Target, a RelE/ParE family toxin from an Aeromonas type II toxin-antitoxin system: MNSFSLGWEDAALDDRGAIYEFLVEFNLEAAERTDRLIEEAAESLMLQPHRHPACSDGNGRKMVLTKIPFILIYSVDTKMNCVRVMRVFHQAQKIPKLDH

Starting design, an 83-residue minibinder: SESSREERRELIEELIRALREFDSGDEQKAVVWEGLKQLARELPESPASEEISFLGFGFAQGDSPSEEQIEALIAVLERLLDQ

The site centred on a helical stretch of the target carrying Ile19, Phe22, Leu23, Glu25 and Phe26, then ran through Asn27 to Leu28, Glu29, Ala30, Arg33 and Thr34. Strand residues Phe70 and His90 and their neighbouring loops adjoined it. All structures were computed, and every change in binding reflects a model's assessment of the interface, not a measurement. The starting design, the first incumbent, had no reliably placed complex.

Round 1 put leucine in place of the binder's Phe57, in helix 3, and predicted affinity was lower than the incumbent's. Neither version settled on the target, so no contact could explain the drop.

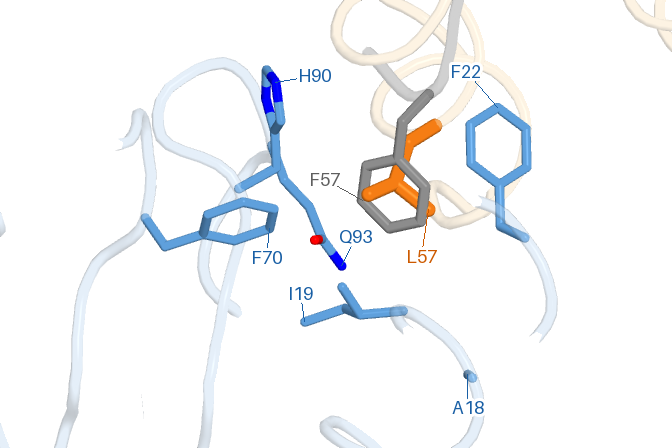
Leucine in place of Phe57 near target Ile19, Phe22 and Phe70, with the old side chain gray, the new one orange and target residues blue. Only one of the repeated predictions is pictured each time, with dashes for its possible hydrogen bonds; only those that persist from model to model count as bonds in the text.

In round 2, with valine in place of Phe57, predicted affinity was neither gained nor lost. The complex did become defined, with valine against target Ile19, Phe22, Leu23 and Phe70, a largely hydrophobic patch. The incumbent stayed.

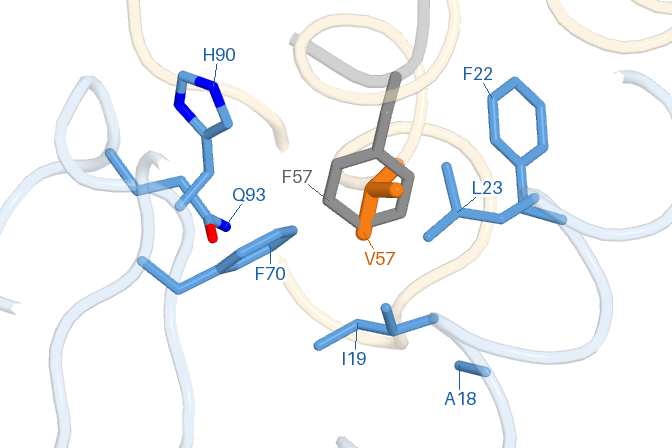
Valine in place of Phe57, with target Ile19, Phe22, Leu23 and Phe70.

Round 3 tried arginine in place of the binder's Ser53, also in helix 3, and the predicted consequence was weakened binding. The placement was uncertain with either residue, leaving the cause open.

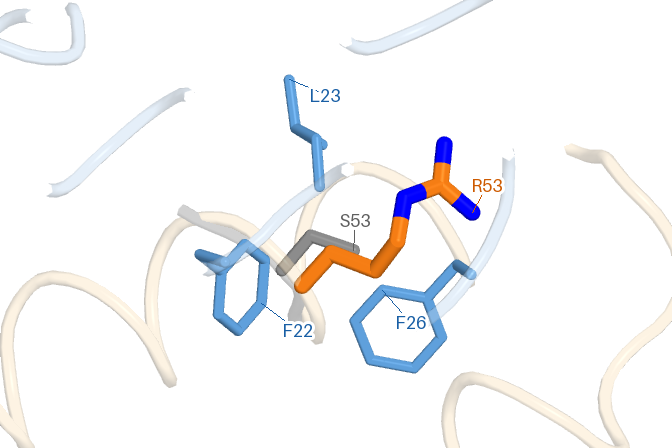
Arginine in place of Ser53 near target Phe22, Leu23 and Phe26, with the old binder overlaid on the new pose.

With aspartate in place of Ser53, in round 4, the complex was expected to form less readily. Again there were no dependable contacts to read. Neither sign of charge had helped at this position.

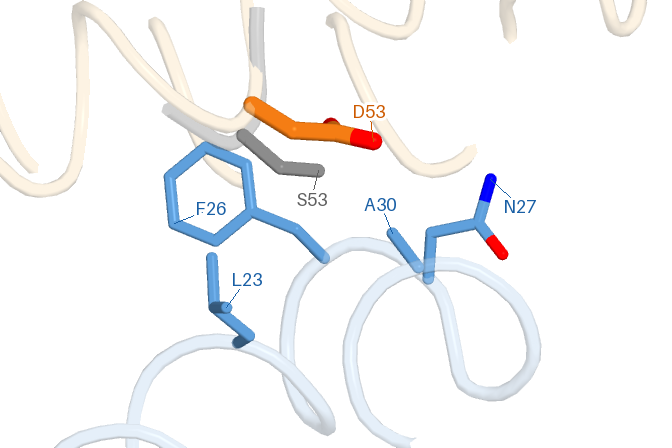
Aspartate in place of Ser53, with target Leu23, Phe26, Asn27 and Ala30.

The round 5 variant, arginine in place of the binder's Glu50, had lower predicted affinity than the incumbent. This charge reversal in helix 3 left the complex unresolved, and the starting design was kept.

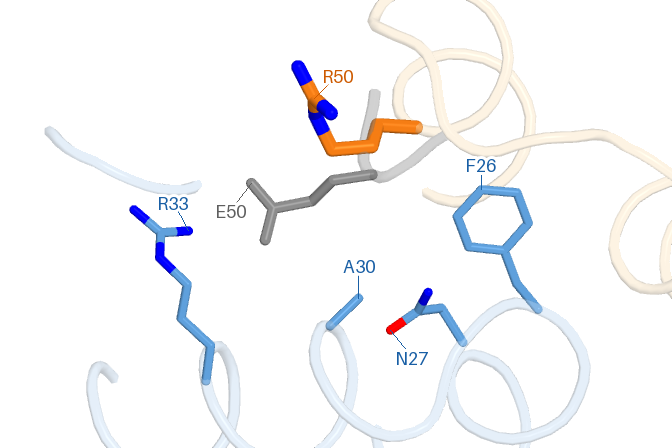
Arginine in place of Glu50, with target Phe26, Asn27, Ala30 and Arg33.

In round 6, as a result of tyrosine in place of Phe57, predicted affinity was gained. The binder took a defined position, with the ring against target Ile19, Phe22, Phe70 and His90. Tyrosine may have suited this mix of hydrophobic and polar neighbours better than phenylalanine, leucine or valine, although no hydrogen bond from its hydroxyl appeared. This became the incumbent.

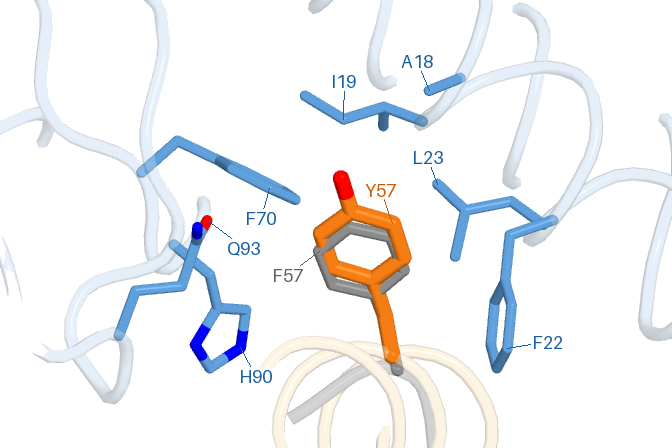
Tyrosine in place of Phe57, with target Ile19, Phe22, Phe70 and His90.

Round 7 placed valine where the binder had Trp33, in helix 2, and the modelled consequence was strengthened binding. Tryptophan had lain against target Phe22 and Phe26, whereas valine reached only Phe22. Meanwhile binder Lys37 gained contact with target Phe26, and binder Phe54 with target Thr34. Removing the bulky ring probably let the surrounding side chains seat better. The mutation was carried forward.

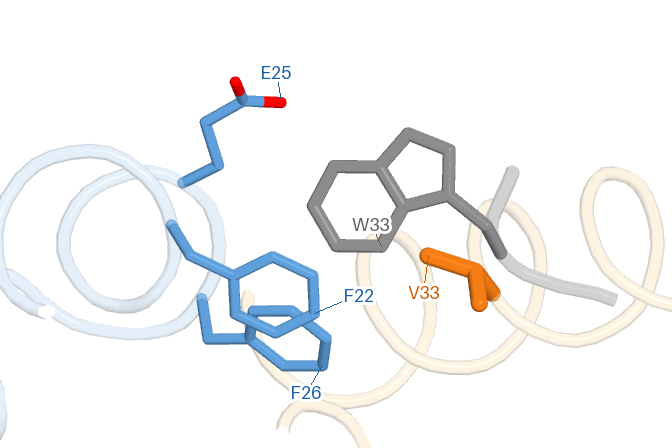
Valine in place of Trp33, with target Phe22, Glu25 and Phe26.

Given glutamine in place of Leu36 in round 8, the binder was predicted to form its complex less readily. Both helix 2 side chains touched target Phe26, but binder Ile52 lost its contact with that ring. A polar amide was likely a poorer partner than leucine for an aromatic surface.

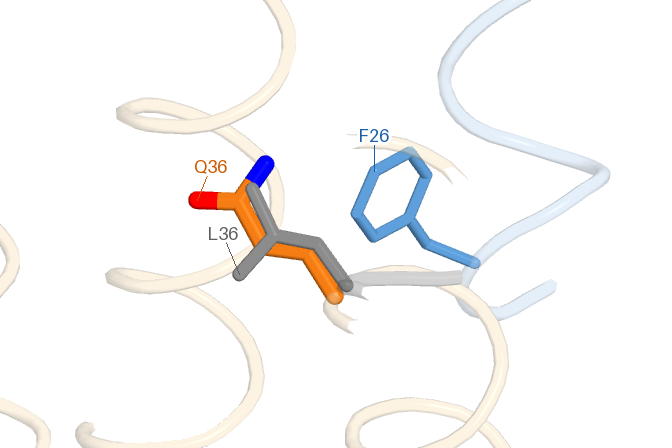
Glutamine in place of Leu36, with target Phe26.

For round 9, glutamine in place of the binder's Phe54, predicted affinity fell below the incumbent's. From helix 3, phenylalanine had contacted target Leu23, Thr34, Ile68, Pro69 and Phe70. Glutamine kept the Pro69 contact and the backbone hydrogen bond to target His90, and hydrogen-bonded to Thr34, but gave up the rest. Binder Ile52 also left target Phe26. The new bond apparently could not repay the lost hydrophobic packing.

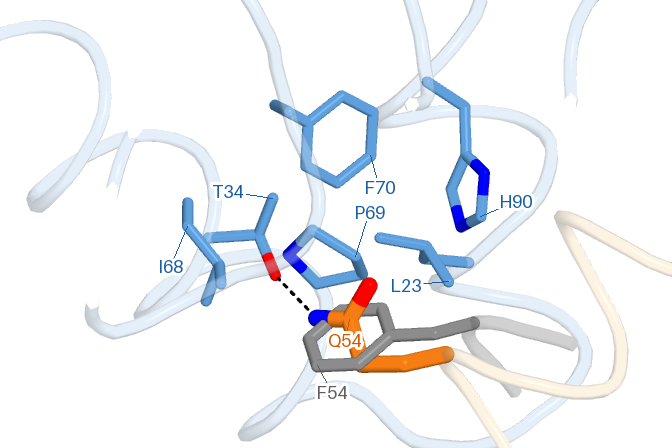
Glutamine in place of Phe54, with target Leu23, Thr34, Ile68, Pro69 and Phe70.

In round 10, isoleucine in place of the binder's Ala40 cost predicted affinity. Either residue met target Phe26 from helix 2, but with isoleucine the contact between binder Ile52 and that ring disappeared. The larger side chain may have crowded a space that alanine already filled.

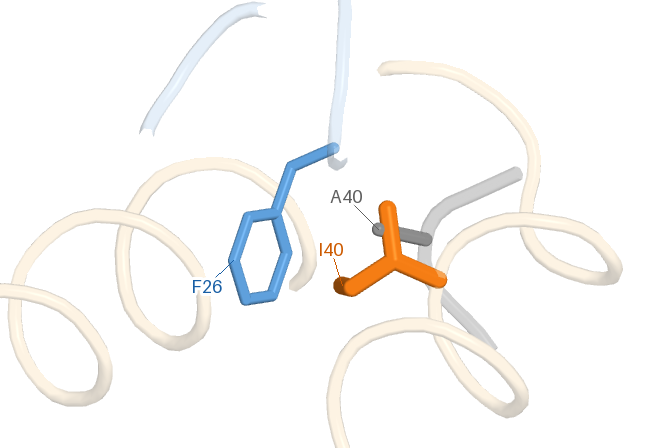
Isoleucine in place of Ala40, with target Phe26.

Round 11 tested alanine in place of Glu45, in a binder loop, and predicted binding was preserved. Glutamate had rested against target Glu29, like charge beside like charge. Alanine only grazed target Asn27 and Glu29, and binder Gln69 lost contact with target Ala92. Relief of repulsion perhaps balanced the lost packing. The incumbent was retained.

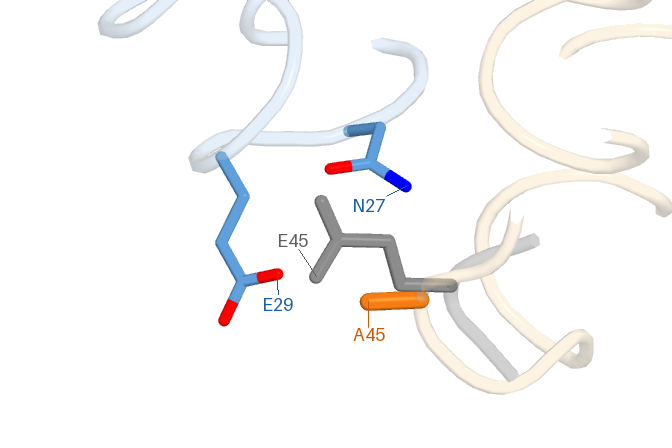
Alanine in place of Glu45, with target Asn27 and Glu29.

With phenylalanine in place of the binder's Ser53, the round 12 complex was expected to form less readily. Serine had touched target Phe26, and the ring added target Leu23 and Ala30. However, binder Glu45 lost target Glu29, and binder Ile52 lost target Phe26. Together with the arginine and aspartate results, this suggested a position suited to a small, uncharged residue.

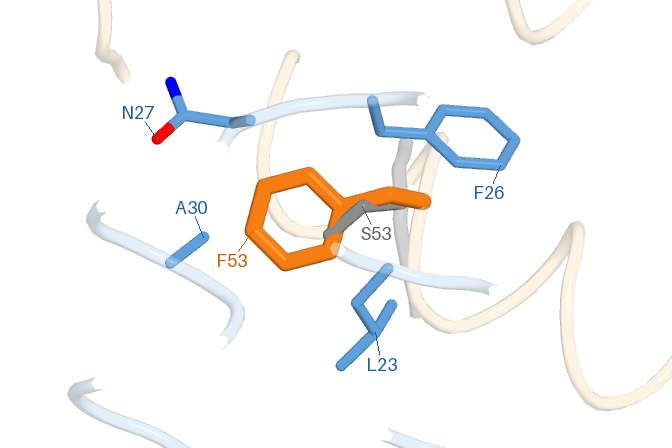
Phenylalanine in place of Ser53, with target Leu23, Phe26 and Ala30.

The round 13 variant, leucine in place of the binder's Ile52 in helix 3, had far higher predicted affinity than the incumbent. Both isomers contacted target Phe26, and the visible differences lay elsewhere. Binder Lys37 gained contact with target Phe22, while binder Glu45 shifted its packing from target Glu29 to Leu28 and hydrogen-bonded to the Leu28 backbone. Moving the side-chain branch one carbon outward may have eased the fit around Phe26 and let the loop settle. This became the incumbent.

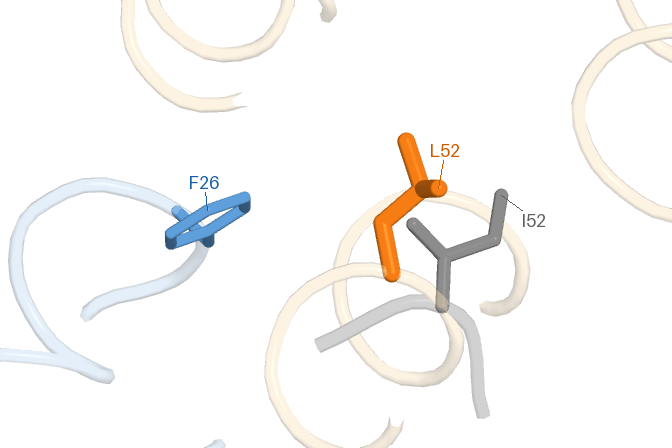
Leucine in place of Ile52, with target Phe26.

In round 14, lysine in place of the binder's Arg41 brought neither gain nor loss in predicted affinity. This helix 2 arginine had only brushed target Glu25, and lysine made no persistent contact, so little seemed to be at stake. Arginine stayed.

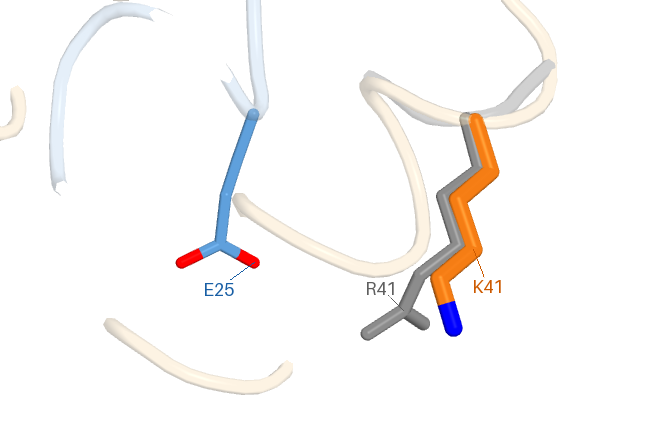
Lysine in place of Arg41, with target Glu25.

Round 15 introduced histidine in place of the binder's Glu45, and the computed consequence was greatly weakened binding. Glutamate had packed against target Asn27 and Leu28 and bonded to the Leu28 backbone, despite the nearby charge of Glu29. Histidine packed against and hydrogen-bonded to Asn27 and Glu29 instead. Binder Ser46 lost its backbone hydrogen bond to target Asn27, binder Leu52 lost target Phe26, and binder Ser53 lost target Leu23. Alanine had been tolerated before the Leu28 bond existed, so the harm could have come from losing that bond, from the ring displacing the loop, or both.

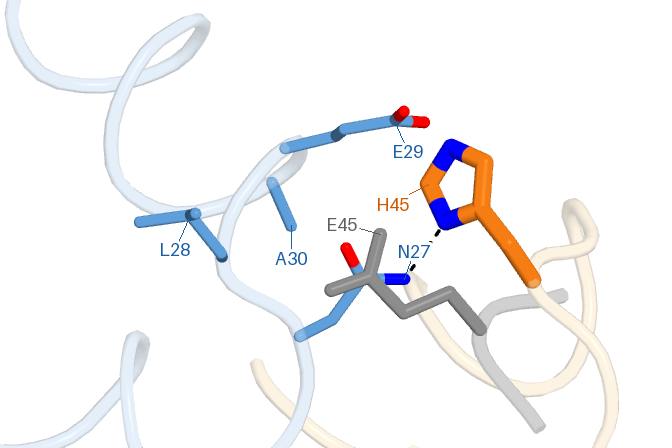
Histidine in place of Glu45, with target Asn27, Leu28 and Glu29.

With lysine in place of Ser49 in round 16, the binder was predicted to form its complex far less readily. The helix 3 serine had hydrogen-bonded to target Asn27, whereas lysine merely skimmed target Phe26. Binder Glu45 took up a bond to Asn27 and moved away from the charge of target Glu29, but lost its packing and bond with target Leu28. The short hydroxyl side chain had probably helped hold this polar network in register.

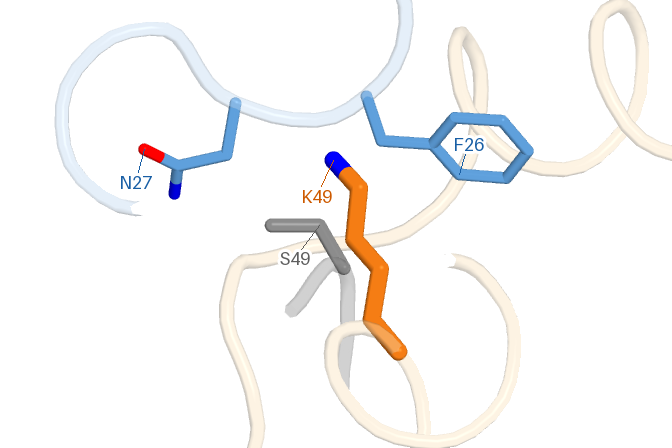
Lysine in place of Ser49, with target Phe26 and Asn27.

Round 17, leucine in place of the binder's Ala40, gave lower predicted affinity than the incumbent. Contact with target Phe26 remained. Binder Arg41 gained that ring and a salt bridge to target Glu25, and binder Tyr57 reached target Ala18. Against this, binder Leu36 lost Phe26, and binder Lys37 lost its packing and salt bridge with Glu25. As with isoleucine, added bulk seemed to displace useful neighbours.

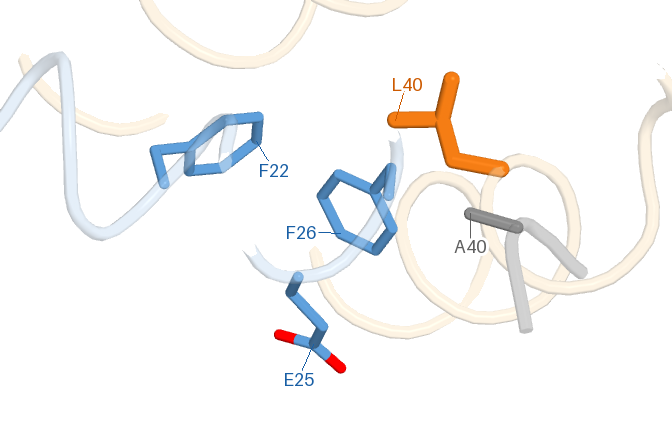
Leucine in place of Ala40, with target Phe22, Glu25 and Phe26.

In round 18, as a result of lysine in place of the binder's Leu36, much predicted affinity was lost. Lysine still touched target Phe26, but binder Glu45 lost its packing on target Leu28, binder Ser46 its backbone bond to target Asn27, and binder Ser53 its contact with target Leu23. Taken with glutamine, this implied that the position needed a nonpolar side chain.

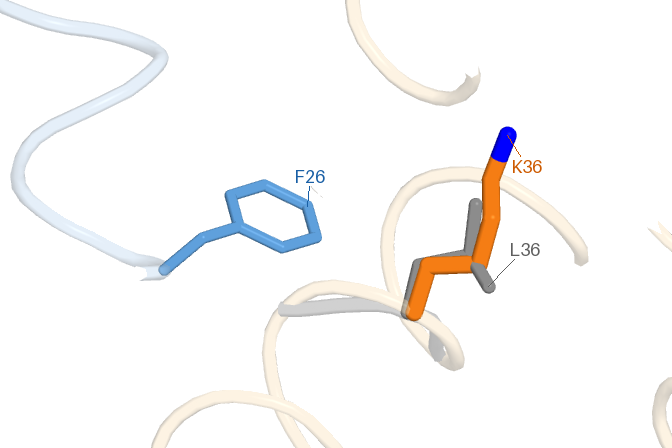
Lysine in place of Leu36, with target Phe26.

Round 19 put asparagine in place of the binder's Gln61, in helix 3, and modelled binding was preserved. Glutamine had rested on target Gln93, which the shorter amide scarcely reached, suggesting that this contact contributed little. The incumbent stood.

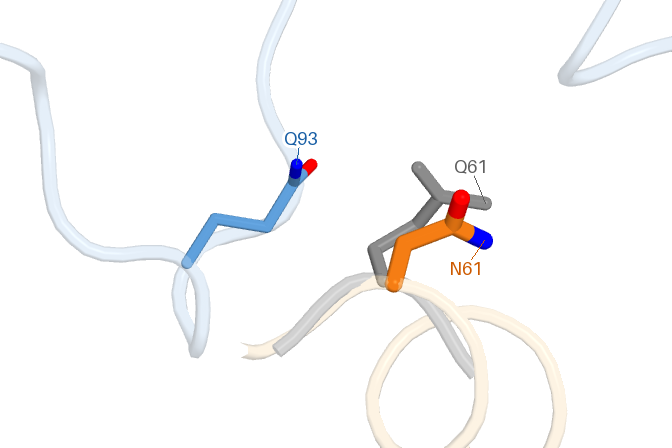
Asparagine in place of Gln61, with target Gln93.

The best design was the round 13 variant, carrying tyrosine in place of Phe57, valine in place of Trp33 and leucine in place of Ile52. Its interface was confidently modelled, and its predicted binding far exceeded that of the start.

Final design: SESSREERRELIEELIRALREFDSGDEQKAVVVEGLKQLARELPESPASEELSFLGYGFAQGDSPSEEQIEALIAVLERLLDQ

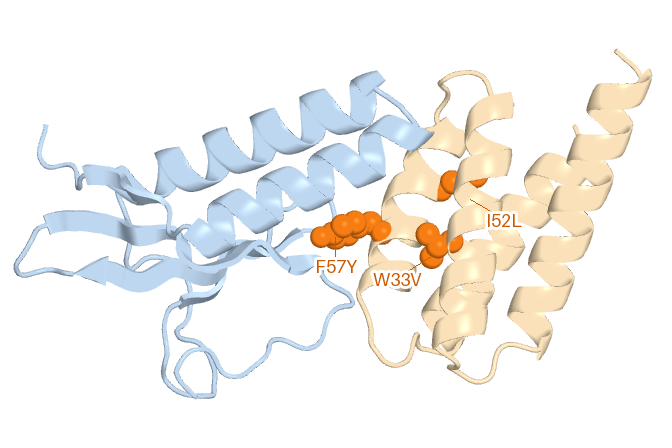
The whole final complex, with the target pale blue, the binder pale orange and side chains that differ from the start as orange spheres.

The predictions favored two aromatic anchors on binder helix 3: Phe54 against target Leu23, Thr34, Ile68, Pro69 and Phe70, and Tyr57 against target Ile19, Phe22, Phe70 and His90. Around target Phe26 they favored a close fit of leucines at binder positions 36 and 52 and small residues at 40 and 53, with valine rather than tryptophan at 33 beside target Phe22.

At the polar edge, the favored design used binder Ser46, Ser49 and Glu45 to hydrogen-bond with target Asn27 and the Leu28 backbone. Salt bridges joined binder Lys37 to target Glu25 and binder Glu50 to target Arg33, while binder positions 41 and 61 tolerated conservative changes. The predictions argued against polar replacements at binder positions 36 and 54, bulk at 40, bulk or charge at 53, histidine at 45, lysine at 49 and charge reversal at 50, even where a substitution made new contacts of its own.